The target is a MazF family toxin from a Bacillota toxin-antitoxin system: MGDICYIDFGEAYVSEIGYQHFGIILAFFHNKAFVVPMSGNHTAYVQAYSKDNPNGKRHLMRLGKVEGMNKESVLFINDAKFINTARIIDVKAHLSRQSELFKEIKQRVIKCLE

The starting design was an antibody Fv: VH: QVQLVQSGAEVKKPGSSVKVSCKASGGSISKQYISWVRQAPGQGLEWMGWILPIDDYTNYAQKFQGRVIITADESSNTAYMELNSLKSEDTAVYYCAKSITIYDKNGDIFTMTAMDIWGQGTMVTVSS VL: DIVLTQTPLSLPVSLGDQASISCRSSQSLDDGFGDTYLHWYLQKPGQSPKLLIYKVSNRASGVPDRFSGSGSGTDFTLKISRVEAEDLGVYFCSQLGLFRHTTFGAGTKLELK

Predicted structure:
Amino acid sequence: MGDICYIDFGEAYVSEIGYQHFGIILAFFHNKAFVVPMSGNHTAYVQAYSKDNPNGKRHLMRLGKVEGMNKESVLFINDAKFINTARIIDVKAHLSRQSELFKEIKQRVIKCLE
Amino acid sequence: QVQLVQSGAEVKKPGSSVKVSCKASGGSISKQYISWVRQAPGQGLEWMGWILPIDDYTNYAQKFQGRVIITADESSNTAYMELNSLKSEDTAVYYCAKSITIYDKNGDIFTMTAMDIWGQGTMVTVSS
Amino acid sequence: DIVLTQTPLSLPVSLGDQASISCRSSQSLDDGFGDTYLHWYLQKPGQSPKLLIYKVSNRASGVPDRFSGSGSGTDFTLKISRVEAEDLGVYFCSQLGLFRHTTFGAGTKLELK
């Protein structure tokens, strides 16, 4: 899908993204969306894998600063999950499904299942 | 610098369909949101839906869901709006319009706002 | 759907007057990140709509500075400091964004007394 949404993830345990955060929608299935949560956490951003940080943590992926968001963002690849679409508050932006970035996010999520 | 030129006026009978074209020049529509808006005689503006051509991503107003089909042909740089099962109440001027689209650094993430470029409009008359 | 209510529906003026048009939304148009997705269009007789103001207060290219927009949340205002003959027509407020369907106000006709 590619939409970047503001989502109420609700209560969370340690290491899970909770409450209001952005997420990228990767797929819809009935009344659920499969999302990769995002955070502006600076420590997570610094620790994340990128071409400029090749020794960074591979379950974290830098997205950078997206127009209309206040902080540089990091994707929590290992917190990808289905959520009920009722949790989606707003659509803020769209990542093209044809982009290399979208393809990389999907591959990183798939890698977690291997 | 994008310009939008629409197909000519049409007269249709109730129960038929119409397909209006919107050809862009001065820029590609692939990464642009193209909306369709109509205006019945003496009435206000009514949004019908939009398309983002690169992803074939459409969004329709609930009133037109199931009757309207919005498409784009990137090779001809043209968007289309087809309205089926026409009624006399569908008599209107139909506009296409391009939104201001804002891109991230790499041109992969889009956000949009107001419609800044409008076509000239296409009169569609539905009469028995 | 978000309903936009414009007042007045007709606004008679003399040239050189200040004019003020109101638009009220049934829901907040703020996105929580500092953006507000309320826009203004002018449609002159026999013409397509033309964008005047986007995101509350940003003038579109070529729009004179006598046009200004303001507001937040649910209440918005378009002002024309000194009406000129070329400003006559119908003004529409609109909300447009990825997260919501687009809607328009019913329009305000700016016309000579």

The site centred on the target strand from Ile89 to Leu95 and the loop after it, with Asp3, Ile4, Tyr6, Phe22 and the stretch from Leu63 to Gly68 nearby. Antibody residues carry a VH or VL prefix and are numbered sequentially along each chain; unprefixed residues are the target's. All structures were predicted, and every outcome came from comparing modelled interfaces, not from measurement.

## Step 1: VH 109 and 110

Mutating VH Ile109 to Met and VH Phe110 to His was expected to give a much weaker binder. VH Ile109 had nestled among Ile4, Leu63, Val66 and Leu95, while its CDR-H3 neighbour VH Phe110 paired backbones with His94 and lay against His94 and Ser96. The variant could not be placed reliably. A disturbed hydrophobic fit was plausible, but neither mutation was isolated.

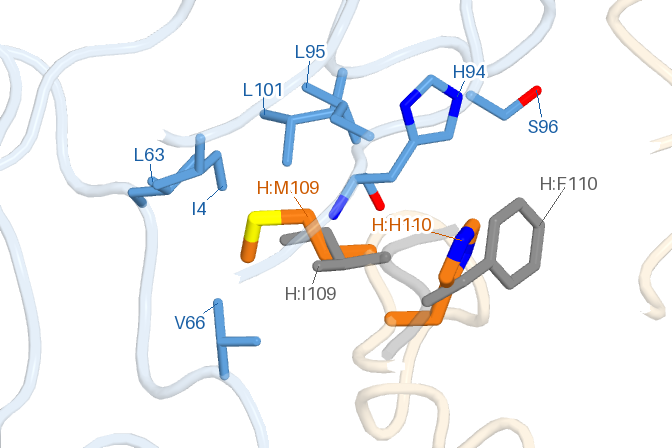
VH Ile109 to Met and VH Phe110 to His near Ile4, Val66 and His94, with old side chains gray, new ones orange and target residues blue. The close-ups each come from a single predicted structure, whose polar contacts are dashed; the discussion ignores those that don't recur across predictions.

## Step 2: VH 52 and 108

With VH Leu52 to Glu and VH Asp108 to Gly, a far weaker binder was predicted. VH Leu52 had rested on His94, and VH Asp108 had paired backbones with Ser96 and touched Ser99. No dependable pose emerged. Glutamate may have been costly to bury, and glycine may have loosened CDR-H3.

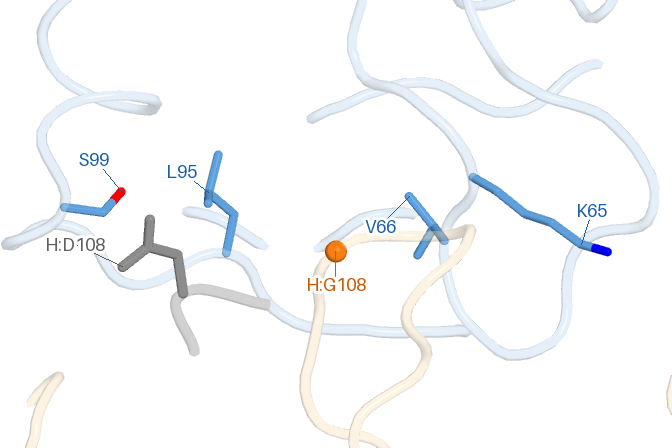
VH Asp108 to Gly, overlaid on the earlier pose near Lys65, Val66, Leu95 and Ser99.

## Step 3: VH 102 and 106

The variant carrying VH Ile102 to Glu and VH Asn106 to Tyr was expected to be a weaker binder. VH 102 lost its packing against Glu67, perhaps through repulsion between the two acids. VH 106 had no lasting target contact before or after, and CDR-L3 contacts also shifted, so the cause remained uncertain.

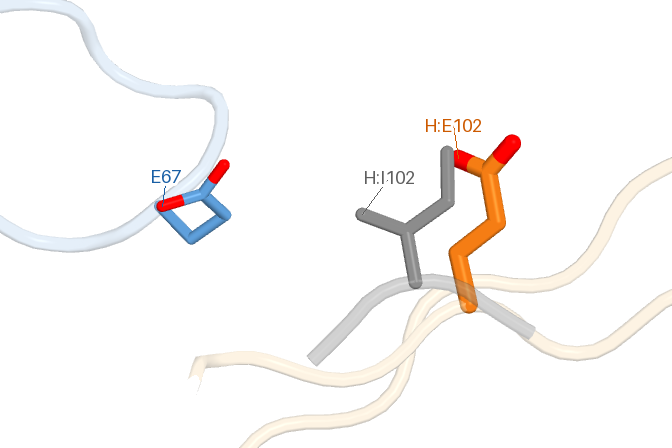
VH Ile102 to Glu beside Glu67.

## Step 4: VH 52 and 109

Changing VH Leu52 to Thr and VH Ile109 to Leu gave a much weaker predicted binder, with no trustworthy pose. Threonine offered less nonpolar surface to His94, and leucine, branching at a different carbon, may have fitted the patch around Ile4 less well.

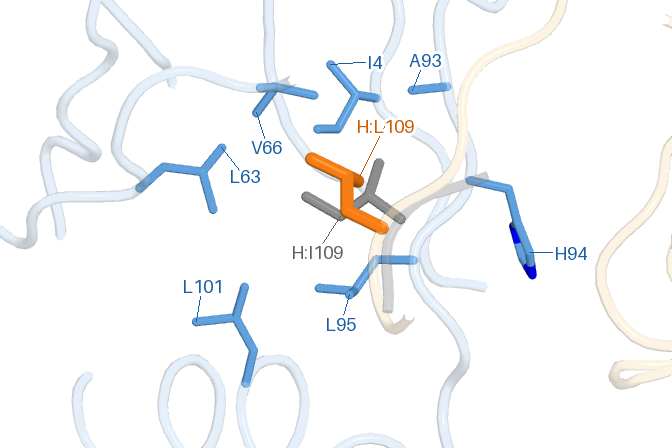
VH Ile109 to Leu among Ile4, Leu63, Val66 and Leu95.

## Step 5: VH 55 and VL 33

VH Asp55 to Ser with VL Phe33 to His was expected to make a far weaker binder. In CDR-H2, VH Asp55 had hydrogen-bonded to His94, Ser96 and the Arg97 backbone; in CDR-L1, VL Phe33 had leaned on Tyr6 and Phe22. The variant's placement was uncertain, and disruption of either the polar network or the aromatic cluster could have been responsible.

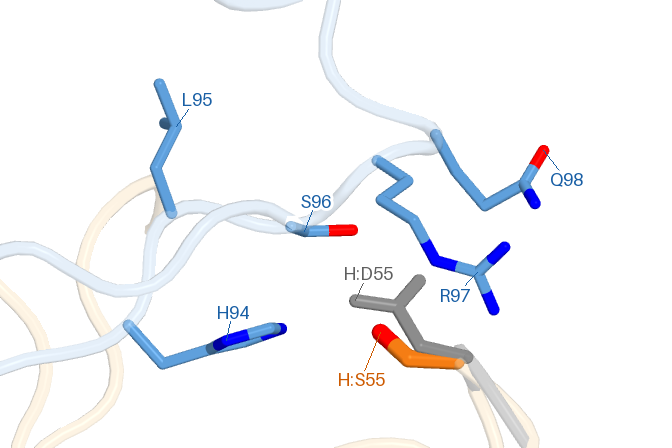
VH Asp55 to Ser, overlaid on the earlier pose near His94, Ser96 and Arg97.

## Step 6: VH 52 and VL 99

For VH Leu52 to Asn and VL Phe99 to Pro, the expectation was a much weaker binder. The original side chains had covered His94 and Val91, respectively, and the variant found no convincing pose. Every polar replacement of VH Leu52 had now fared badly, though always alongside another mutation.

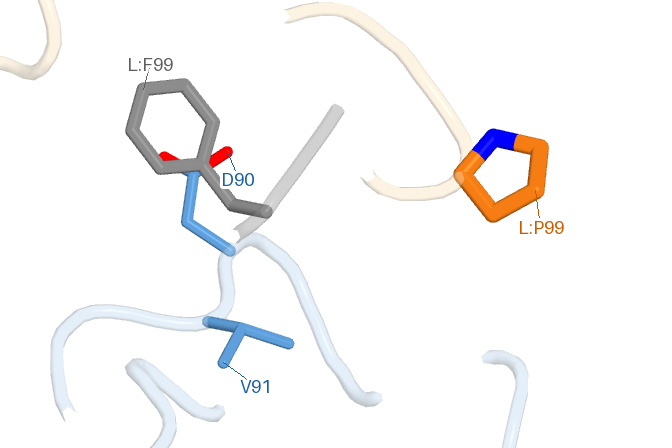
VL Phe99 to Pro, overlaid on the earlier pose near Asp90 and Val91.

## Step 7: VH 110

VH Phe110 to Ile was expected to yield a stronger binder and replaced the starting design as the best design so far. The backbone bond to His94 survived, although packing on His94 and Ser96 disappeared. VL Leu98 traded Ala93 for Asp90, while VL Phe99 reached Ile88 and hydrogen-bonded through its backbone to Asp90. The benefit may therefore have come indirectly, through CDR-L3.

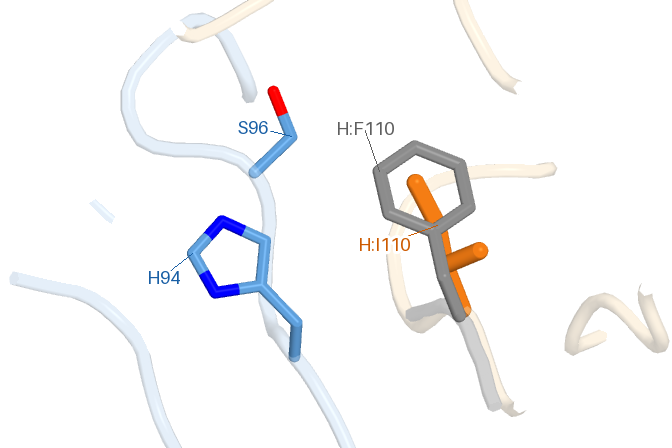
VH Phe110 to Ile beside His94 and Ser96.

## Step 8: VH 57 and 111

Adding VH Tyr57 to Thr and VH Thr111 to Tyr produced a far weaker predicted binder. VH Tyr57 had hydrogen-bonded to Asp3 and lain against Asp3 and His94, while VH Thr111 touched Glu67. Without a reliable pose, explanations stayed tentative: threonine was perhaps too short to reach Asp3, or tyrosine too bulky near Glu67.

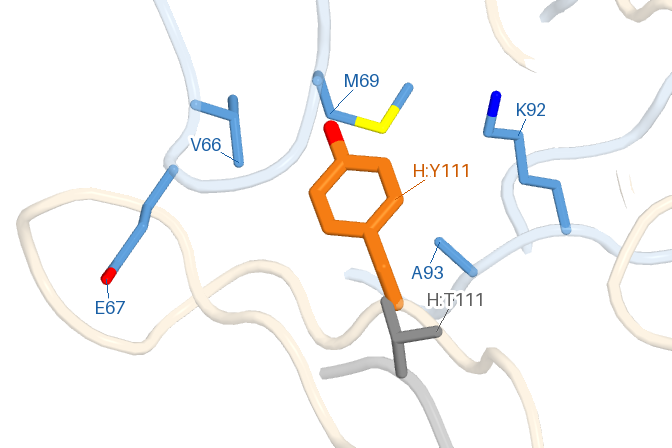
VH Thr111 to Tyr near Val66, Glu67 and Ala93.

## Step 9: VH 109 and VL 98

VH Ile109 to Tyr plus VL Leu98 to Arg was expected to give a weaker binder. The tyrosine kept Ile4, Val66 and Leu95 but exchanged Leu63 for Leu101, and VH Asp108 lost its backbone bond to Ser96. The arginine stayed against Asp90 and added a hydrogen bond to the Ile89 backbone. The larger ring may have pushed CDR-H3 out of position.

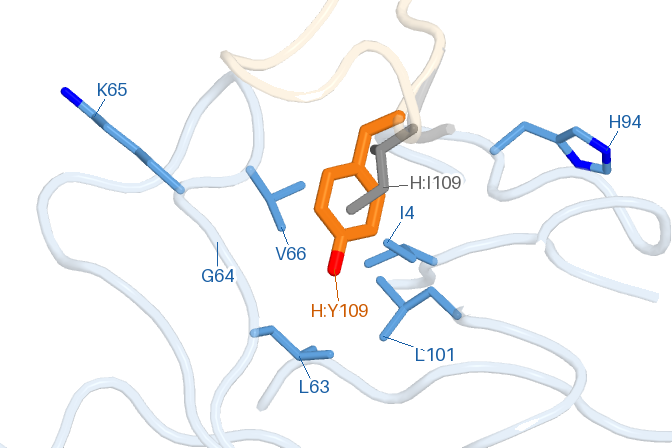
VH Ile109 to Tyr among Ile4, Leu63, Val66 and Leu101.

## Step 10: VH 111

VH Thr111 to Ile left predicted binding about the same and was not kept. Its packing moved from Glu67 to Ala93, apparently an even trade.

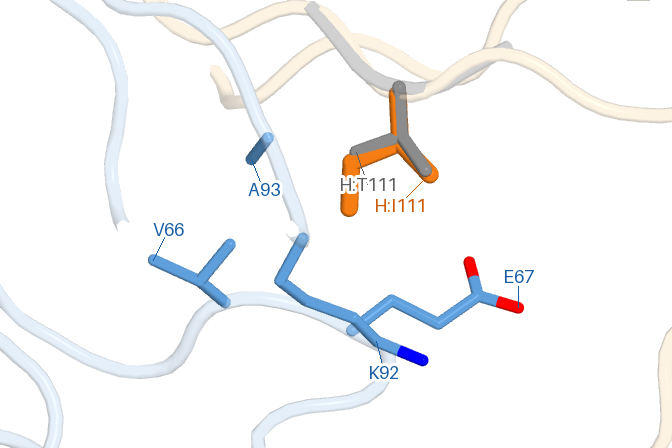
VH Thr111 to Ile near Glu67 and Ala93.

## Step 11: VH 110 and VL 98

Returning VH Ile110 to Phe while mutating VL Leu98 to Arg was expected to make a stronger binder, and both were carried forward. The ring regained His94 and Ser96, the arginine bonded to the Ile89 backbone while lying against Asp90, and VH Thr111 gained a hydrogen bond to the Glu67 backbone.

This design differed from the start only by VL Arg98, isolating that mutation as beneficial. A long, positive hydrogen-bond donor probably suited the surroundings of Asp90 better than leucine did. It also pointed to VH Tyr109 as the likely liability in step 9.

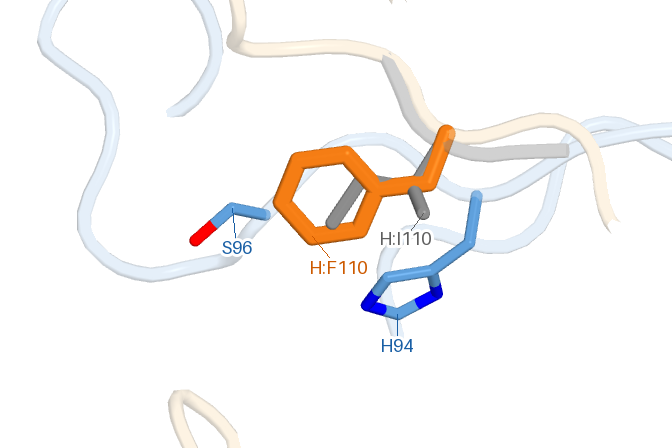
VH Ile110 to Phe beside His94 and Ser96.

## Step 12: VH 111 and VL 29

With VH Thr111 to Ile and VL Leu29 to Arg, a comparable binder was expected, and neither was retained. VH 111 gave up its hydrogen bond and packing with Glu67 for contacts with Gly68 and Ala93. VL 29, previously without a steady partner, formed a salt bridge with Asp90. The gains and losses may have cancelled.

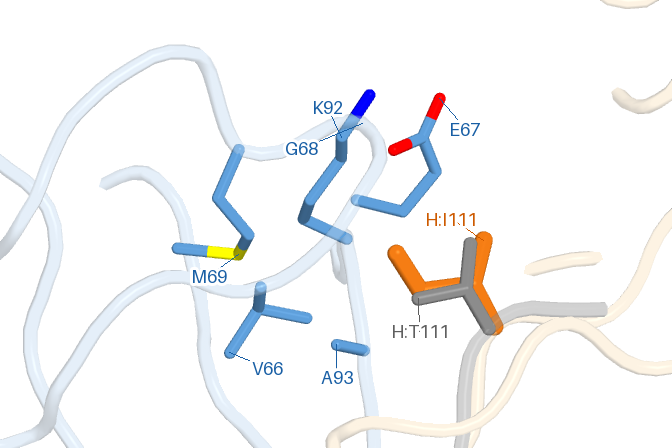
VH Thr111 to Ile near Glu67, Gly68 and Ala93.

## Step 13: VH 55

VH Asp55 to Tyr alone gave a much weaker predicted binder that could not be positioned with confidence. A bulky ring presumably could not reproduce the compact carboxylate's hydrogen bonds around His94, Ser96 and Arg97.

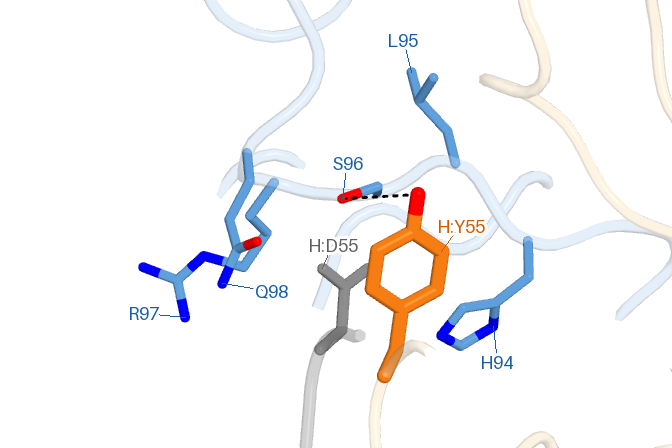
VH Asp55 to Tyr near His94, Ser96 and Arg97.

## Step 14: VH 101 and 111

The variant with VH Thr101 to Val and VH Thr111 to Ile was expected to be a stronger binder and became the best design so far. VH 111 lost its hydrogen bond to Glu67 but now touched both Glu67 and Ala93. VL Arg98 swapped its Ile89 bond for backbone pairing with Val91, and VL Phe99 released Ile88 and Asp90.

VH 101 had no persistent target contact in either form, so contacts did not explain its role. Because VH Ile111 had brought no gain earlier, valine may have helped by shaping CDR-H3, but it was never tested alone.

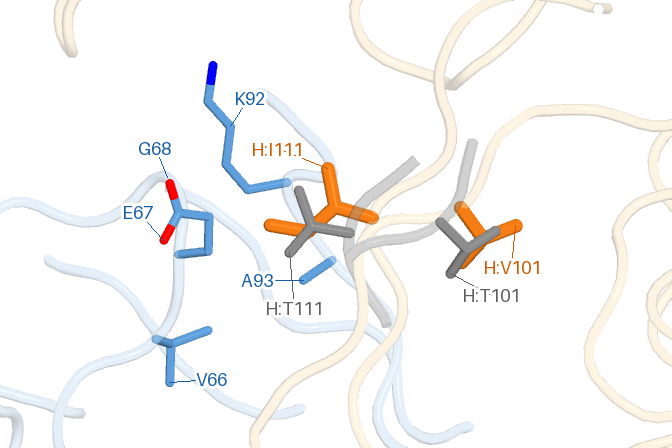
VH Thr101 to Val and VH Thr111 to Ile, shown with Val66, Glu67 and Ala93.

## Step 15: VH 57 and VL 31

Mutating VH Tyr57 to Asn and VL Asp31 to Tyr led to a weaker predicted binder. The asparagine only grazed Asp3 and His94, losing the hydrogen bond to Asp3. VL Tyr31 merely brushed Asp90 and Lys92, where aspartate had formed a salt bridge with Lys92. The backbone pairing of VL Arg98 with Val91 also vanished, and any of these losses could have contributed.

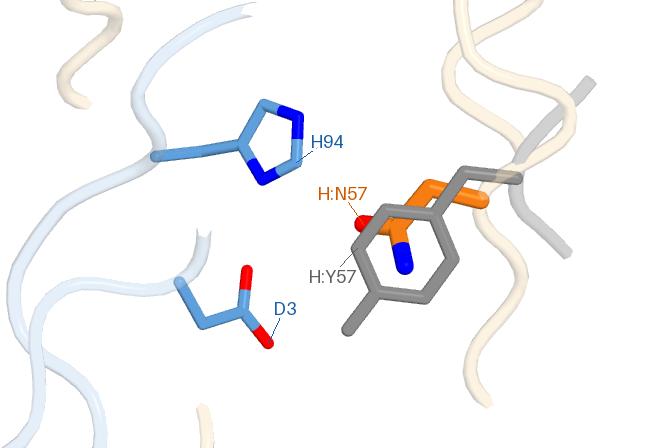
VH Tyr57 to Asn beside Asp3 and His94.

## Step 16: VL 31

VL Asp31 to Trp was expected to leave binding essentially unchanged and was not adopted. The Lys92 salt bridge gave way to a glancing contact with Asp90, while VL Phe99 recovered Ile88. The bridge thus seemed dispensable, making the loss of VH Tyr57 the likelier cause in step 15.

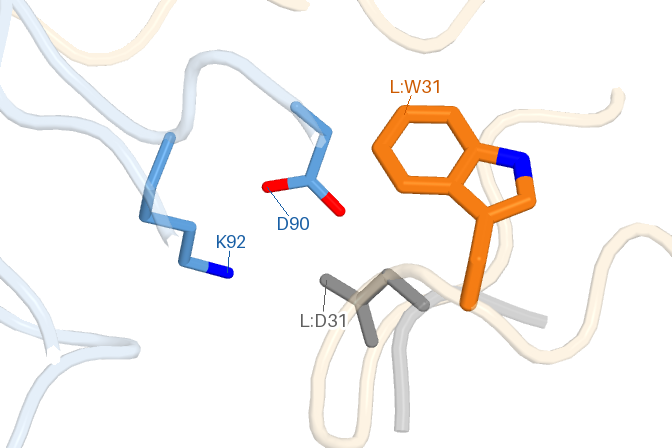
VL Asp31 to Trp near Asp90 and Lys92.

## Step 17: VH 55

VH Asp55 to Val was expected to produce a far weaker binder. Valine touched only Ser96 and kept none of the hydrogen bonds. Elsewhere, VH Ile54 lost Gln98, VH Ile109 lost Leu95 and VL Arg98 lost its Val91 bond. New contacts from VH Tyr33 and VH Trp50 to His94 evidently did not compensate.

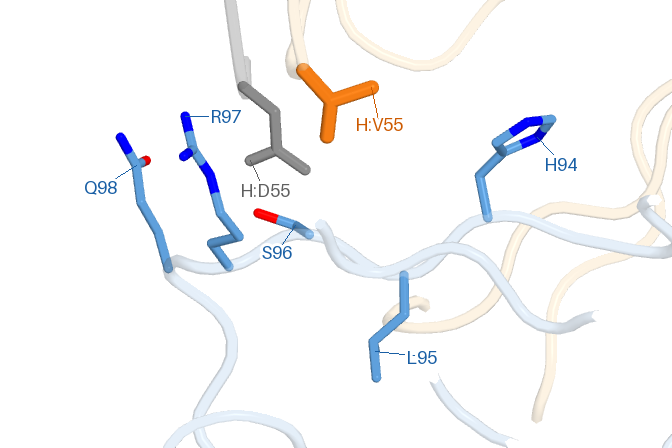
VH Asp55 to Val near His94, Ser96 and Arg97.

## Final design and what the predictions favor

The best design overall came from step 14: VH: QVQLVQSGAEVKKPGSSVKVSCKASGGSISKQYISWVRQAPGQGLEWMGWILPIDDYTNYAQKFQGRVIITADESSNTAYMELNSLKSEDTAVYYCAKSIVIYDKNGDIFIMTAMDIWGQGTMVTVSS VL: DIVLTQTPLSLPVSLGDQASISCRSSQSLDDGFGDTYLHWYLQKPGQSPKLLIYKVSNRASGVPDRFSGSGSGTDFTLKISRVEAEDLGVYFCSQLGRFRHTTFGAGTKLELK

It carried VH Thr101 to Val, VH Thr111 to Ile and VL Leu98 to Arg. Its interface was confidently modelled, and it was expected to be a much stronger binder than the start.

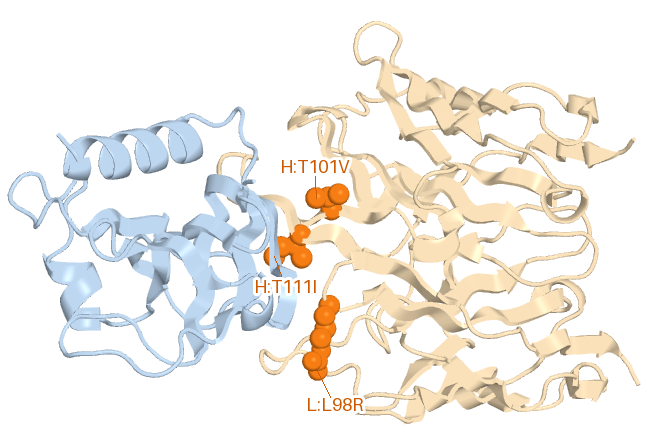
The final complex, with the target pale blue, the binder pale orange and side chains that differ from the start as orange spheres.

The predictions favor a binder that follows the target's strand and adjoining loop with backbone hydrogen bonds, from VL 98 to Val91, VH 110 to His94 and VH 108 to Ser96. The clearest side-chain preferences are aspartate at VH 55 and arginine at VL 98, which ended in a salt bridge with Asp90. VH 110 accepts phenylalanine or isoleucine, and VH Ile111 is favored together with VH Val101.

Paired mutations suggest, less firmly, keeping isoleucine at VH 109 for the hydrophobic patch, leucine at VH 52 against His94, tyrosine at VH 57 for Asp3, and phenylalanines at VL 33 and VL 99. The predictions argue against replacing VH Asp55, reshaping VH Ile109, shortening VH Tyr57 or placing an acid beside Glu67. They also give little reason to chase salt bridges from CDR-L1.